Designing a minibinder against ribosome-binding factor A

The target is ribosome-binding factor A from a Rhodothermaceae bacterium, a protein that assists maturation of the small ribosomal subunit. Its site spans an N-terminal helix, exposed strands and a C-terminal helix, combining nonpolar patches with charged side chains.

Target sequence: MSVRTQRVAKLMHREIAGILAREFPDKSMVTVIGARVTRDLSIAYVDVSILVDSTEERQDIFDTLVEHSAAIRKLLAQRIRHQMRAVPSIRFSLDNSQETGRKIDLLLDRIKEQKNNK

Starting binder, a helical protein of 92 residues: DNDEDVEILRIFLEKLEEYLKKREGDEDADLLRKLFEVIKRLVYKYIYEEDNDDDFYELIFLLFAFFIEFYQNGDEDNRERLERIISRAEDL

This is the structural model for those sequences.
Amino acid sequence: MSVRTQRVAKLMHREIAGILAREFPDKSMVTVIGARVTRDLSIAYVDVSILVDSTEERQDIFDTLVEHSAAIRKLLAQRIRHQMRAVPSIRFSLDNSQETGRKIDLLLDRIKEQKNNK
Amino acid sequence: DNDEDVEILRIFLEKLEEYLKKREGDEDADLLRKLFEVIKRLVYKYIYEEDNDDDFYELIFLLFAFFIEFYQNGDEDNRERLERIISRAEDL
């Protein structure tokens, strides 16, 4: 994975997380767990986690998210048009929860290593 | 980082707190409260301390996601992992 695709993936994560935080109803929480982009930057794959009162609503919210991916892309384009001339299409996936803890451990290791090397 | 990061983090903290209030009276609720306090402290650290970076911001969002997963699907393995993660994050 190139430095350019890694930087774009971090930008996608940050900006999409903000859009979802602002645009979804107060009674639910949709957050971005991870993002990656294709080599040609045409598609961003975004893993989300959804908190709601019932599990049936979780799938309904995810389905709504997928149905509105083009609208979310338009909001993304408005936010980053000064940074990118072409904005990736967004593909959402509902996260497999067992990987989140492992991702946290790896990131904690990285942060600790950076502090020790300073 | 910018005012938008602060706004996003405040929105998520408010949502976590609202869900935490709906849950009382068990061991998992106590652990979720501990995790929430750690997340809140890290958010304030991110907002007010100048040497934090994108990895710290990403960590906070992963902790939000872990809260969500534990809230919905707590079990013994996740409980032990949660306790360890709380301890590790407190050291930051």

All structures and outcomes are computed, not measured by experiment. Each round makes replacements in the binder, working from the running best.

Round 1. The replacements are L to Y at position 62, F to Y at 64 and I to Y at 68. L62 touches target K103 and I104, while F64 and I68 meet target M29. Predicted binding is weaker than in the running best. Y68 hydrogen-bonds to target T31, but positions 12, 15, 64 and 68 all leave target M29, probably costing nonpolar burial.

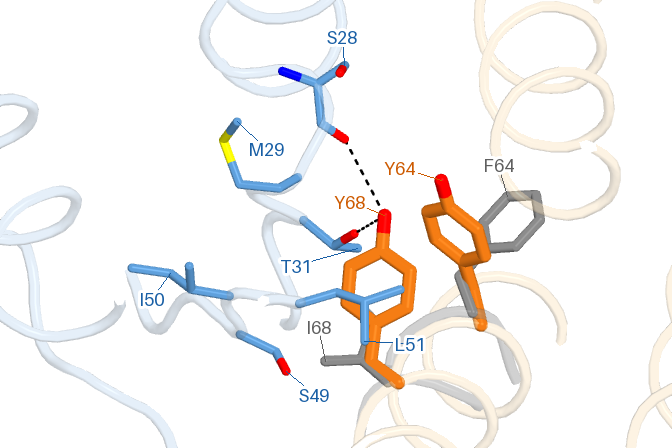
I to Y at 68 and F to Y at 64 near target M29, T31 and L51, with old side chains gray, new ones orange and target residues blue. These views use one predicted model apiece and draw its polar contacts as dashes; the text goes by what most predictions agree on, which may be fewer bonds.

Round 2. F12, which covers target A21 and M29 through T31, becomes V, alongside F to M at 64 and I to L at 68. The set is predicted to hurt binding. L68 keeps target M29 and L51, but V12 only grazes target A21 and M64 finds no lasting partner, suggesting a less filled interface.

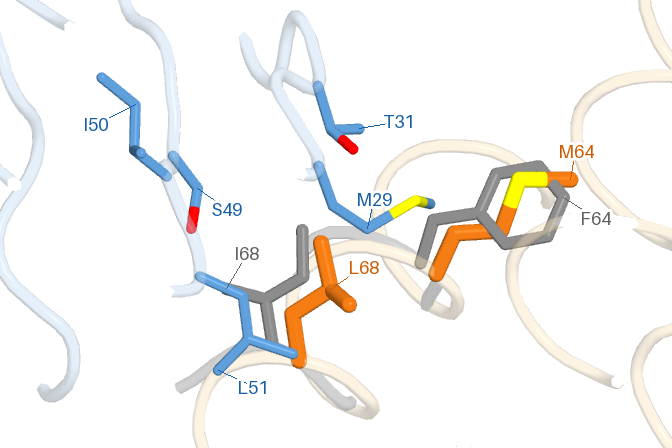
I to L at 68 and F to M at 64 near target M29 and L51.

Round 3. The replacements are K to E at position 15, Y to I at 57 and F to L at 64. K15 hydrogen-bonds to the target S28 backbone, Y57 lies against target R14, and F64 against target M29. The modelled complex forms less readily. All three positions largely disengage, which may explain the loss.

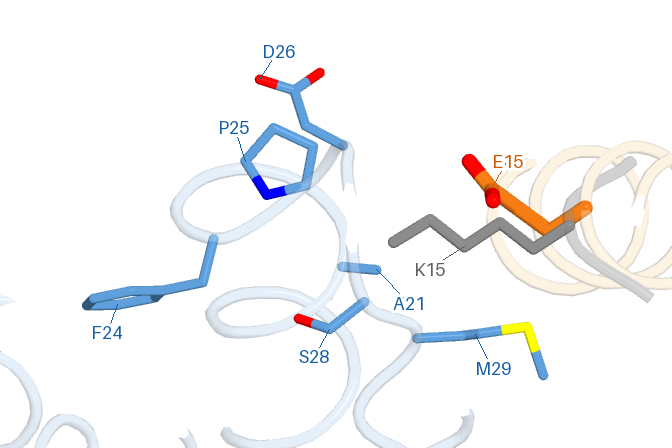
K to E at 15 near target D26, S28 and M29.

Round 4. Y to F at position 57 accompanies E to N at 69; the old residues touch target R14 and S97, respectively. Predicted binding strength seems about level with the running best. N69 adds a hydrogen bond to target D95 while F57 loosens against target R14, so the effects may cancel. The starting design stays.

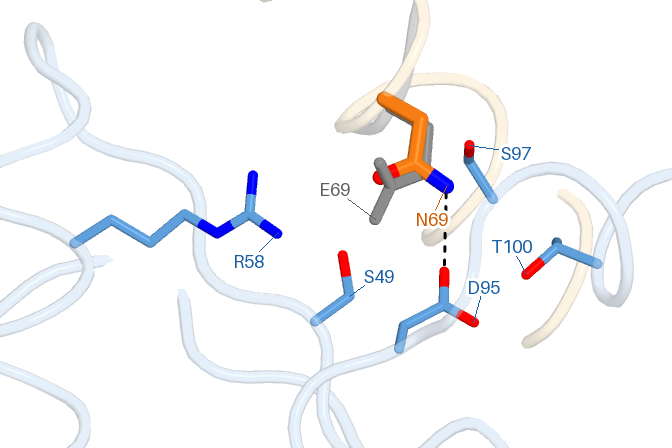
E to N at 69 near target D95 and S97.

Round 5. The replacements are E to F at position 7, R to F at 88 and D to E at 91. Only R88 is well engaged, forming salt bridges with target D105 and D109. The computed bond is about as strong as before. F88 trades those bridges for nonpolar contact with target L108 and I111, and binder R81 picks up target D105, perhaps compensating. Nothing is kept.

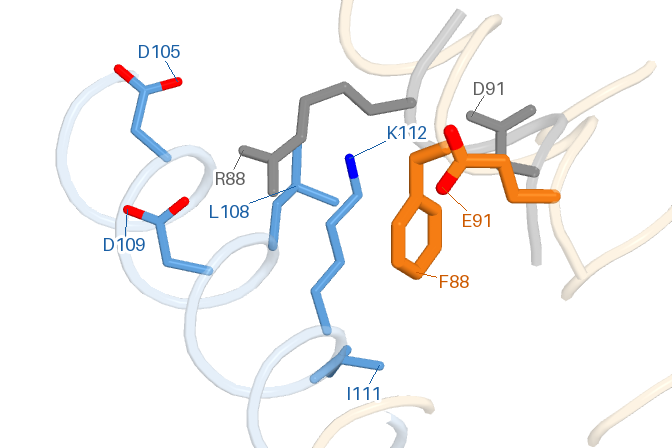
R to F at 88 and D to E at 91 near target D105, L108 and K112.

Round 6. This round makes K to R at position 15, E to F at 18 and A to R at 65. K15 meets target S28 and M29, E18 grazes target D26, and A65 touches target I33. The combination hurts predicted binding. R65 gains a salt bridge with target D95 but approaches the like-charged target K103. Binder F12, L16 and F64 also lose target M29, plausibly outweighing the gain.

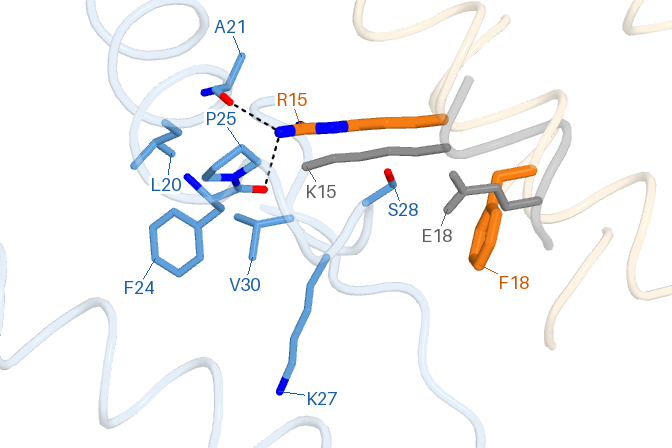
K to R at 15 and E to F at 18 near target A21 and S28.

Round 7. The replacements are L to N at position 62, A to G at 65 and F to L at 66. L62 and F66 share target I104, and A65 touches target I33. The complex is expected to form more readily, and this becomes the running best. N62 hydrogen-bonds to the target I33 backbone, and L66 retains target I104. Smaller residues may let the helix seat better, as binder F56 and E58 now reach target I111 and H13.

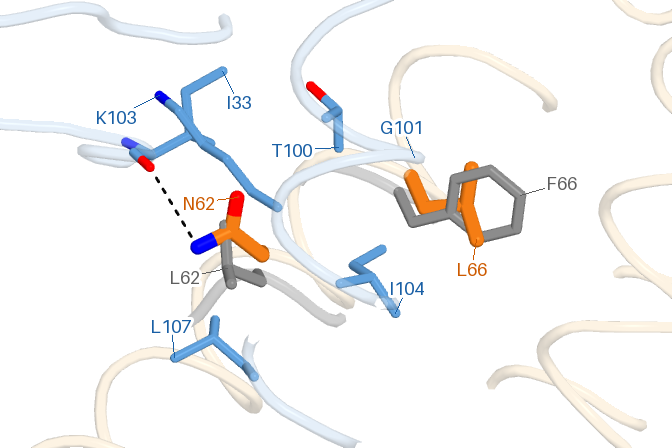
L to N at 62 and F to L at 66 near target I33 and I104.

Round 8. D to E at position 5 joins F to K at 12 and F to Q at 61. D5 pairs with target R14, and both phenylalanines touch nonpolar surface: F12 around target M29, F61 at target A17. Binding strength seems higher in the prediction, and all three carry forward. E5 keeps the salt bridge, K12 rests against target M29, and Q61 meets target H13. These contacts do not clearly explain the gain.

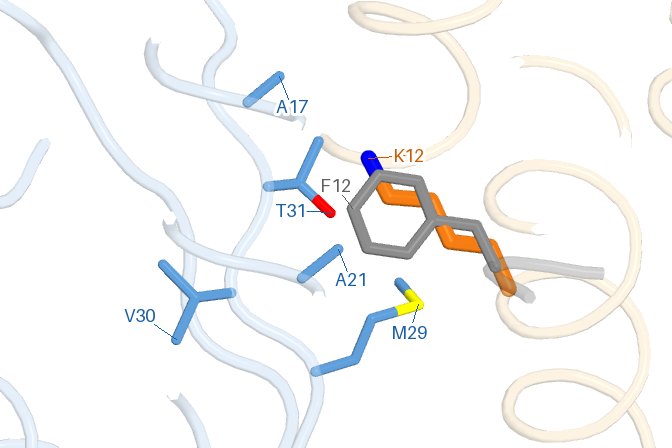
F to K at 12 near target A21, M29 and T31.

Round 9. L16, against target M29, becomes V, together with E to N at position 69, beside target S97. The predicted bond is stronger than in the running best, and both are kept. V16 retains target M29, and N69 hydrogen-bonds to target D95. A neutral amide plausibly suits this acidic neighbor better than glutamate, although the same replacement came with no net gain in round 4.

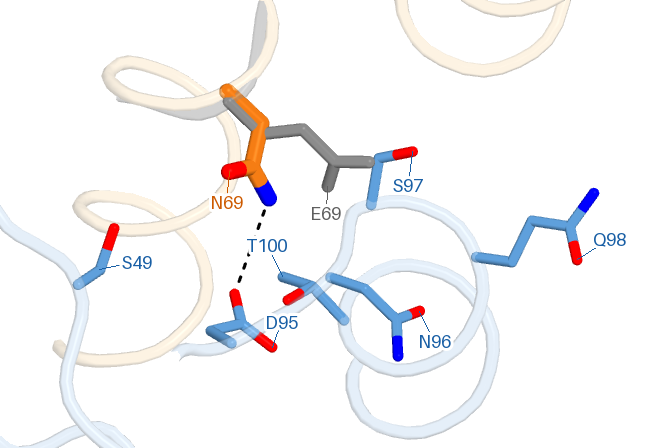
E to N at 69 near target D95, S97 and T100.

Round 10. The replacements are Y to F at position 57, N to Q at 62 and F to L at 64. The old residues contact target H13 and R14, the target I33 backbone, and target M29, respectively. Together they hurt computed binding. F57 and Q62 preserve their contacts, but L64 shifts to target T31, and binder E4 and N69 lose their bonds to target R79 and D95. Any of these losses could contribute.

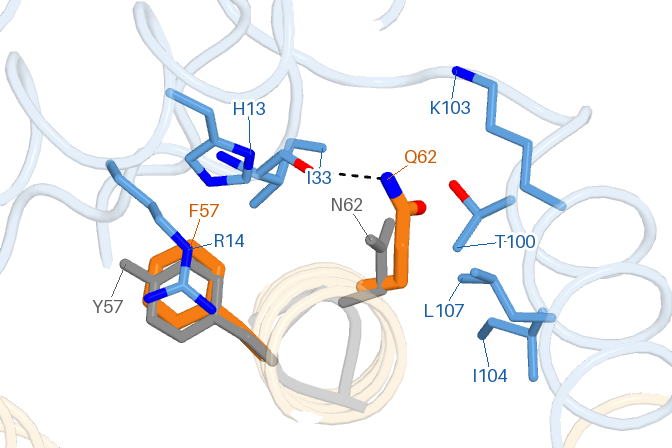
N to Q at 62 and Y to F at 57 near target I33, H13 and R14.

Round 11. This round makes E to S at position 5, Y to F at 19 and E to M at 58. E5 pairs with target R14, Y19 covers target L51 and V52, and E58 touches target L107. The modelled complex forms far less readily. S5 offers target R14 only a hydrogen bond, and F19 loses target V52. Removing two acids facing a basic region is a likely cost, despite M58 reaching target K10 and H13.

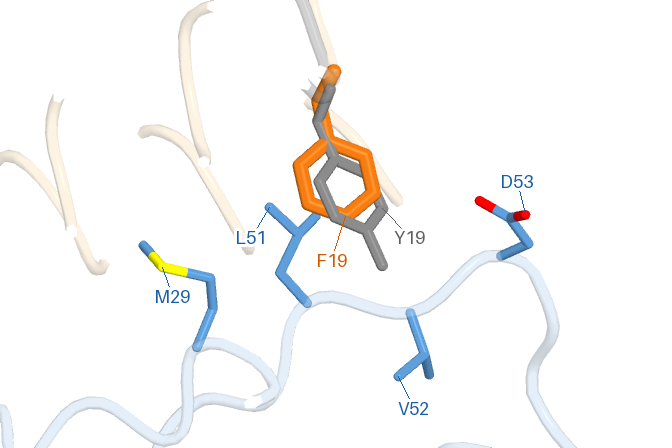
Y to F at 19 near target L51 and V52.

Round 12. The replacements are L to R at position 59, N to K at 62 and Y to R at 71. L59 sits among target I104, L107, L108 and I111, N62 bonds to the target I33 backbone, and Y71 meets target L51 and D53. Predicted binding strength is far lower. R59 gives up most of its nonpolar patch, K62 loses the backbone bond, and R71 approaches target R58. Lost burial and charge repulsion probably outweigh the new hydrogen bonds.

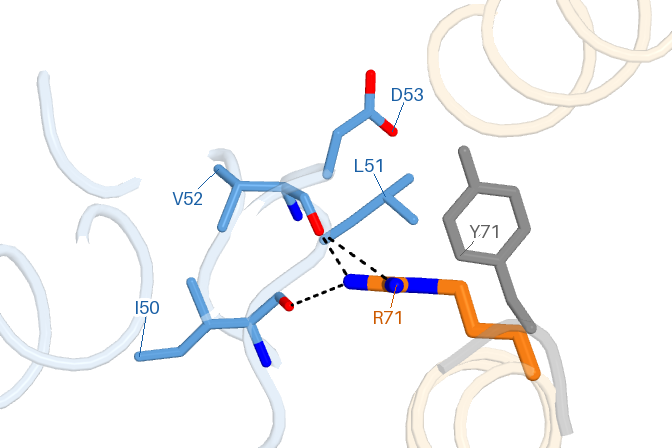
Y to R at 71 near target L51 and D53, with the old binder superposed on the new pose.

Round 13. Y57, against target H13 and R14, becomes R, with R to E at position 81 and D to S at 91, both only lightly engaged. The bond is predicted to be much weaker. R57 sits near target R14 and E81 near target D105, so repulsion is a likely cause. Binder E5 and Y46 also lose their bonds to target R14.

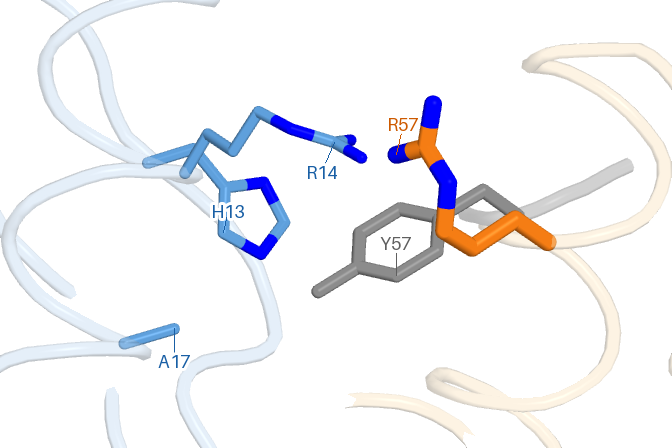
Y to R at 57 near target H13 and R14.

Round 14. F to Y at position 56 is paired with S to K at 87. F56 touches target I111, and S87 has no lasting partner. The pair neither clearly helps nor hurts predicted binding and is not kept. Y56 preserves the contact and K87 adds none, consistent with an unchanged interface.

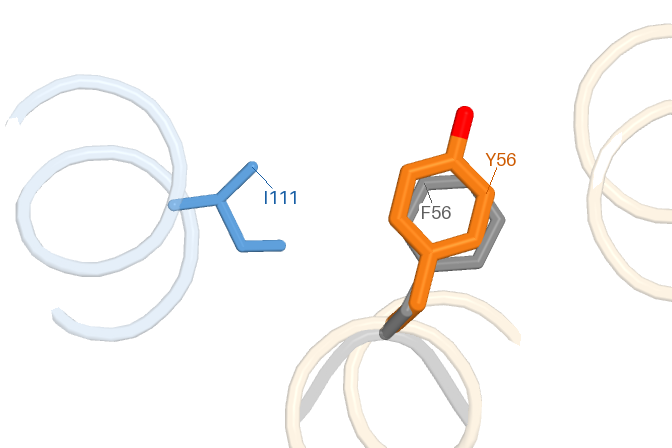
F to Y at 56 beside target I111.

Round 15. The replacements are F to L at position 36, which has no stable target contact, and Y to F at 57, against target H13 and R14. The computed complex forms less readily. F57 keeps both partners and L36 gains none, so the contacts leave the decline unexplained.

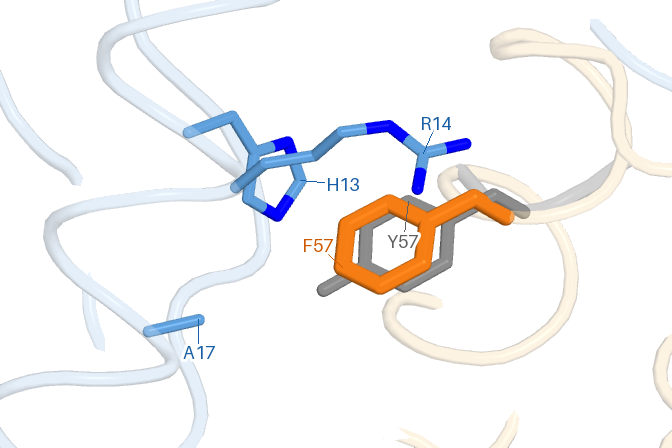
Y to F at 57 near target H13 and R14.

Round 16. E to D at position 5 joins N to L at 62 and Q to L at 72. E5 pairs with target R14, while N62 and Q72 hydrogen-bond to the target backbone. Expected binding strength is about level with the running best, which stays. D5 keeps the salt bridge, L62 meets target T100, K103 and I104, and L72 lies along target D53 through T55. Packing may make up for the lost hydrogen bonds.

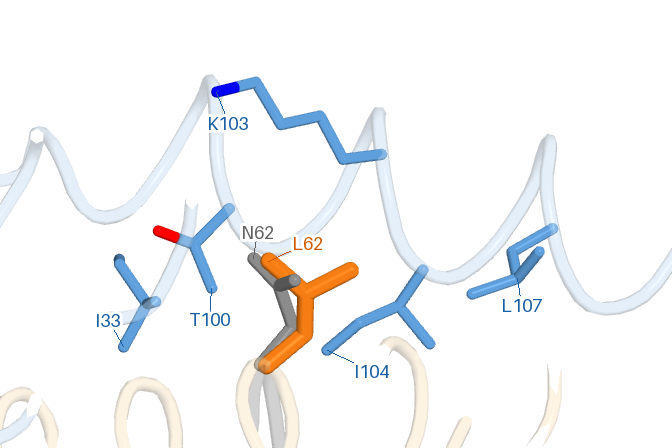
N to L at 62 near target I33, T100 and I104.

The overall best is the round 9 design, which combines the replacements of rounds 7, 8 and 9. Its modelled interface is confident, and its predicted binding is far better than that of the start.

Final binder: DNDEEVEILRIKLEKVEEYLKKREGDEDADLLRKLFEVIKRLVYKYIYEEDNDDDFYELIQNLFGLFINFYQNGDEDNRERLERIISRAEDL

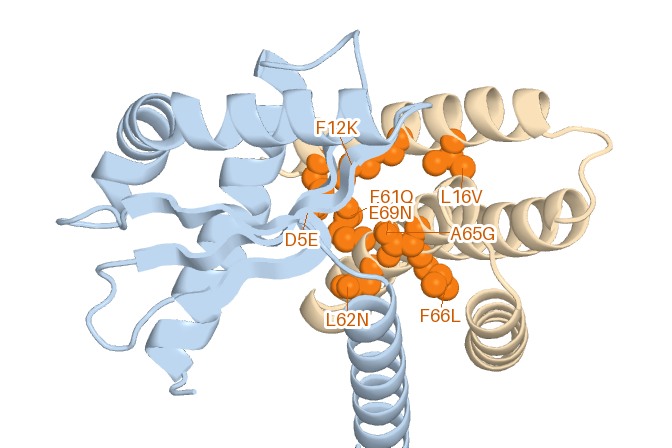
The final complex, with the target pale blue, the binder pale orange and side chains differing from the start as orange spheres.

The predictions favor a binder that covers the target's nonpolar patches and complements the surrounding charges, though no replacement was tested alone. Binder L59, L63, L66 and I85 supply aliphatic contact around target I104. Binder V16, F64 and I68 cover target M29, while Y19 and Y71 meet target L51. Acids at binder positions 5 and 54 suit target R14, with tyrosine alongside at 57, and binder R84 and R88 pair with target D105.

The favored central helix has a small residue at 65, an amide at 69 for target D95, and asparagine at 62, where leucine also appears tolerated. The predictions argue against uncovering target M29, placing charge in the nonpolar patch at binder position 59, removing acids near target R14, and setting like charges beside target R14, R58 or D105.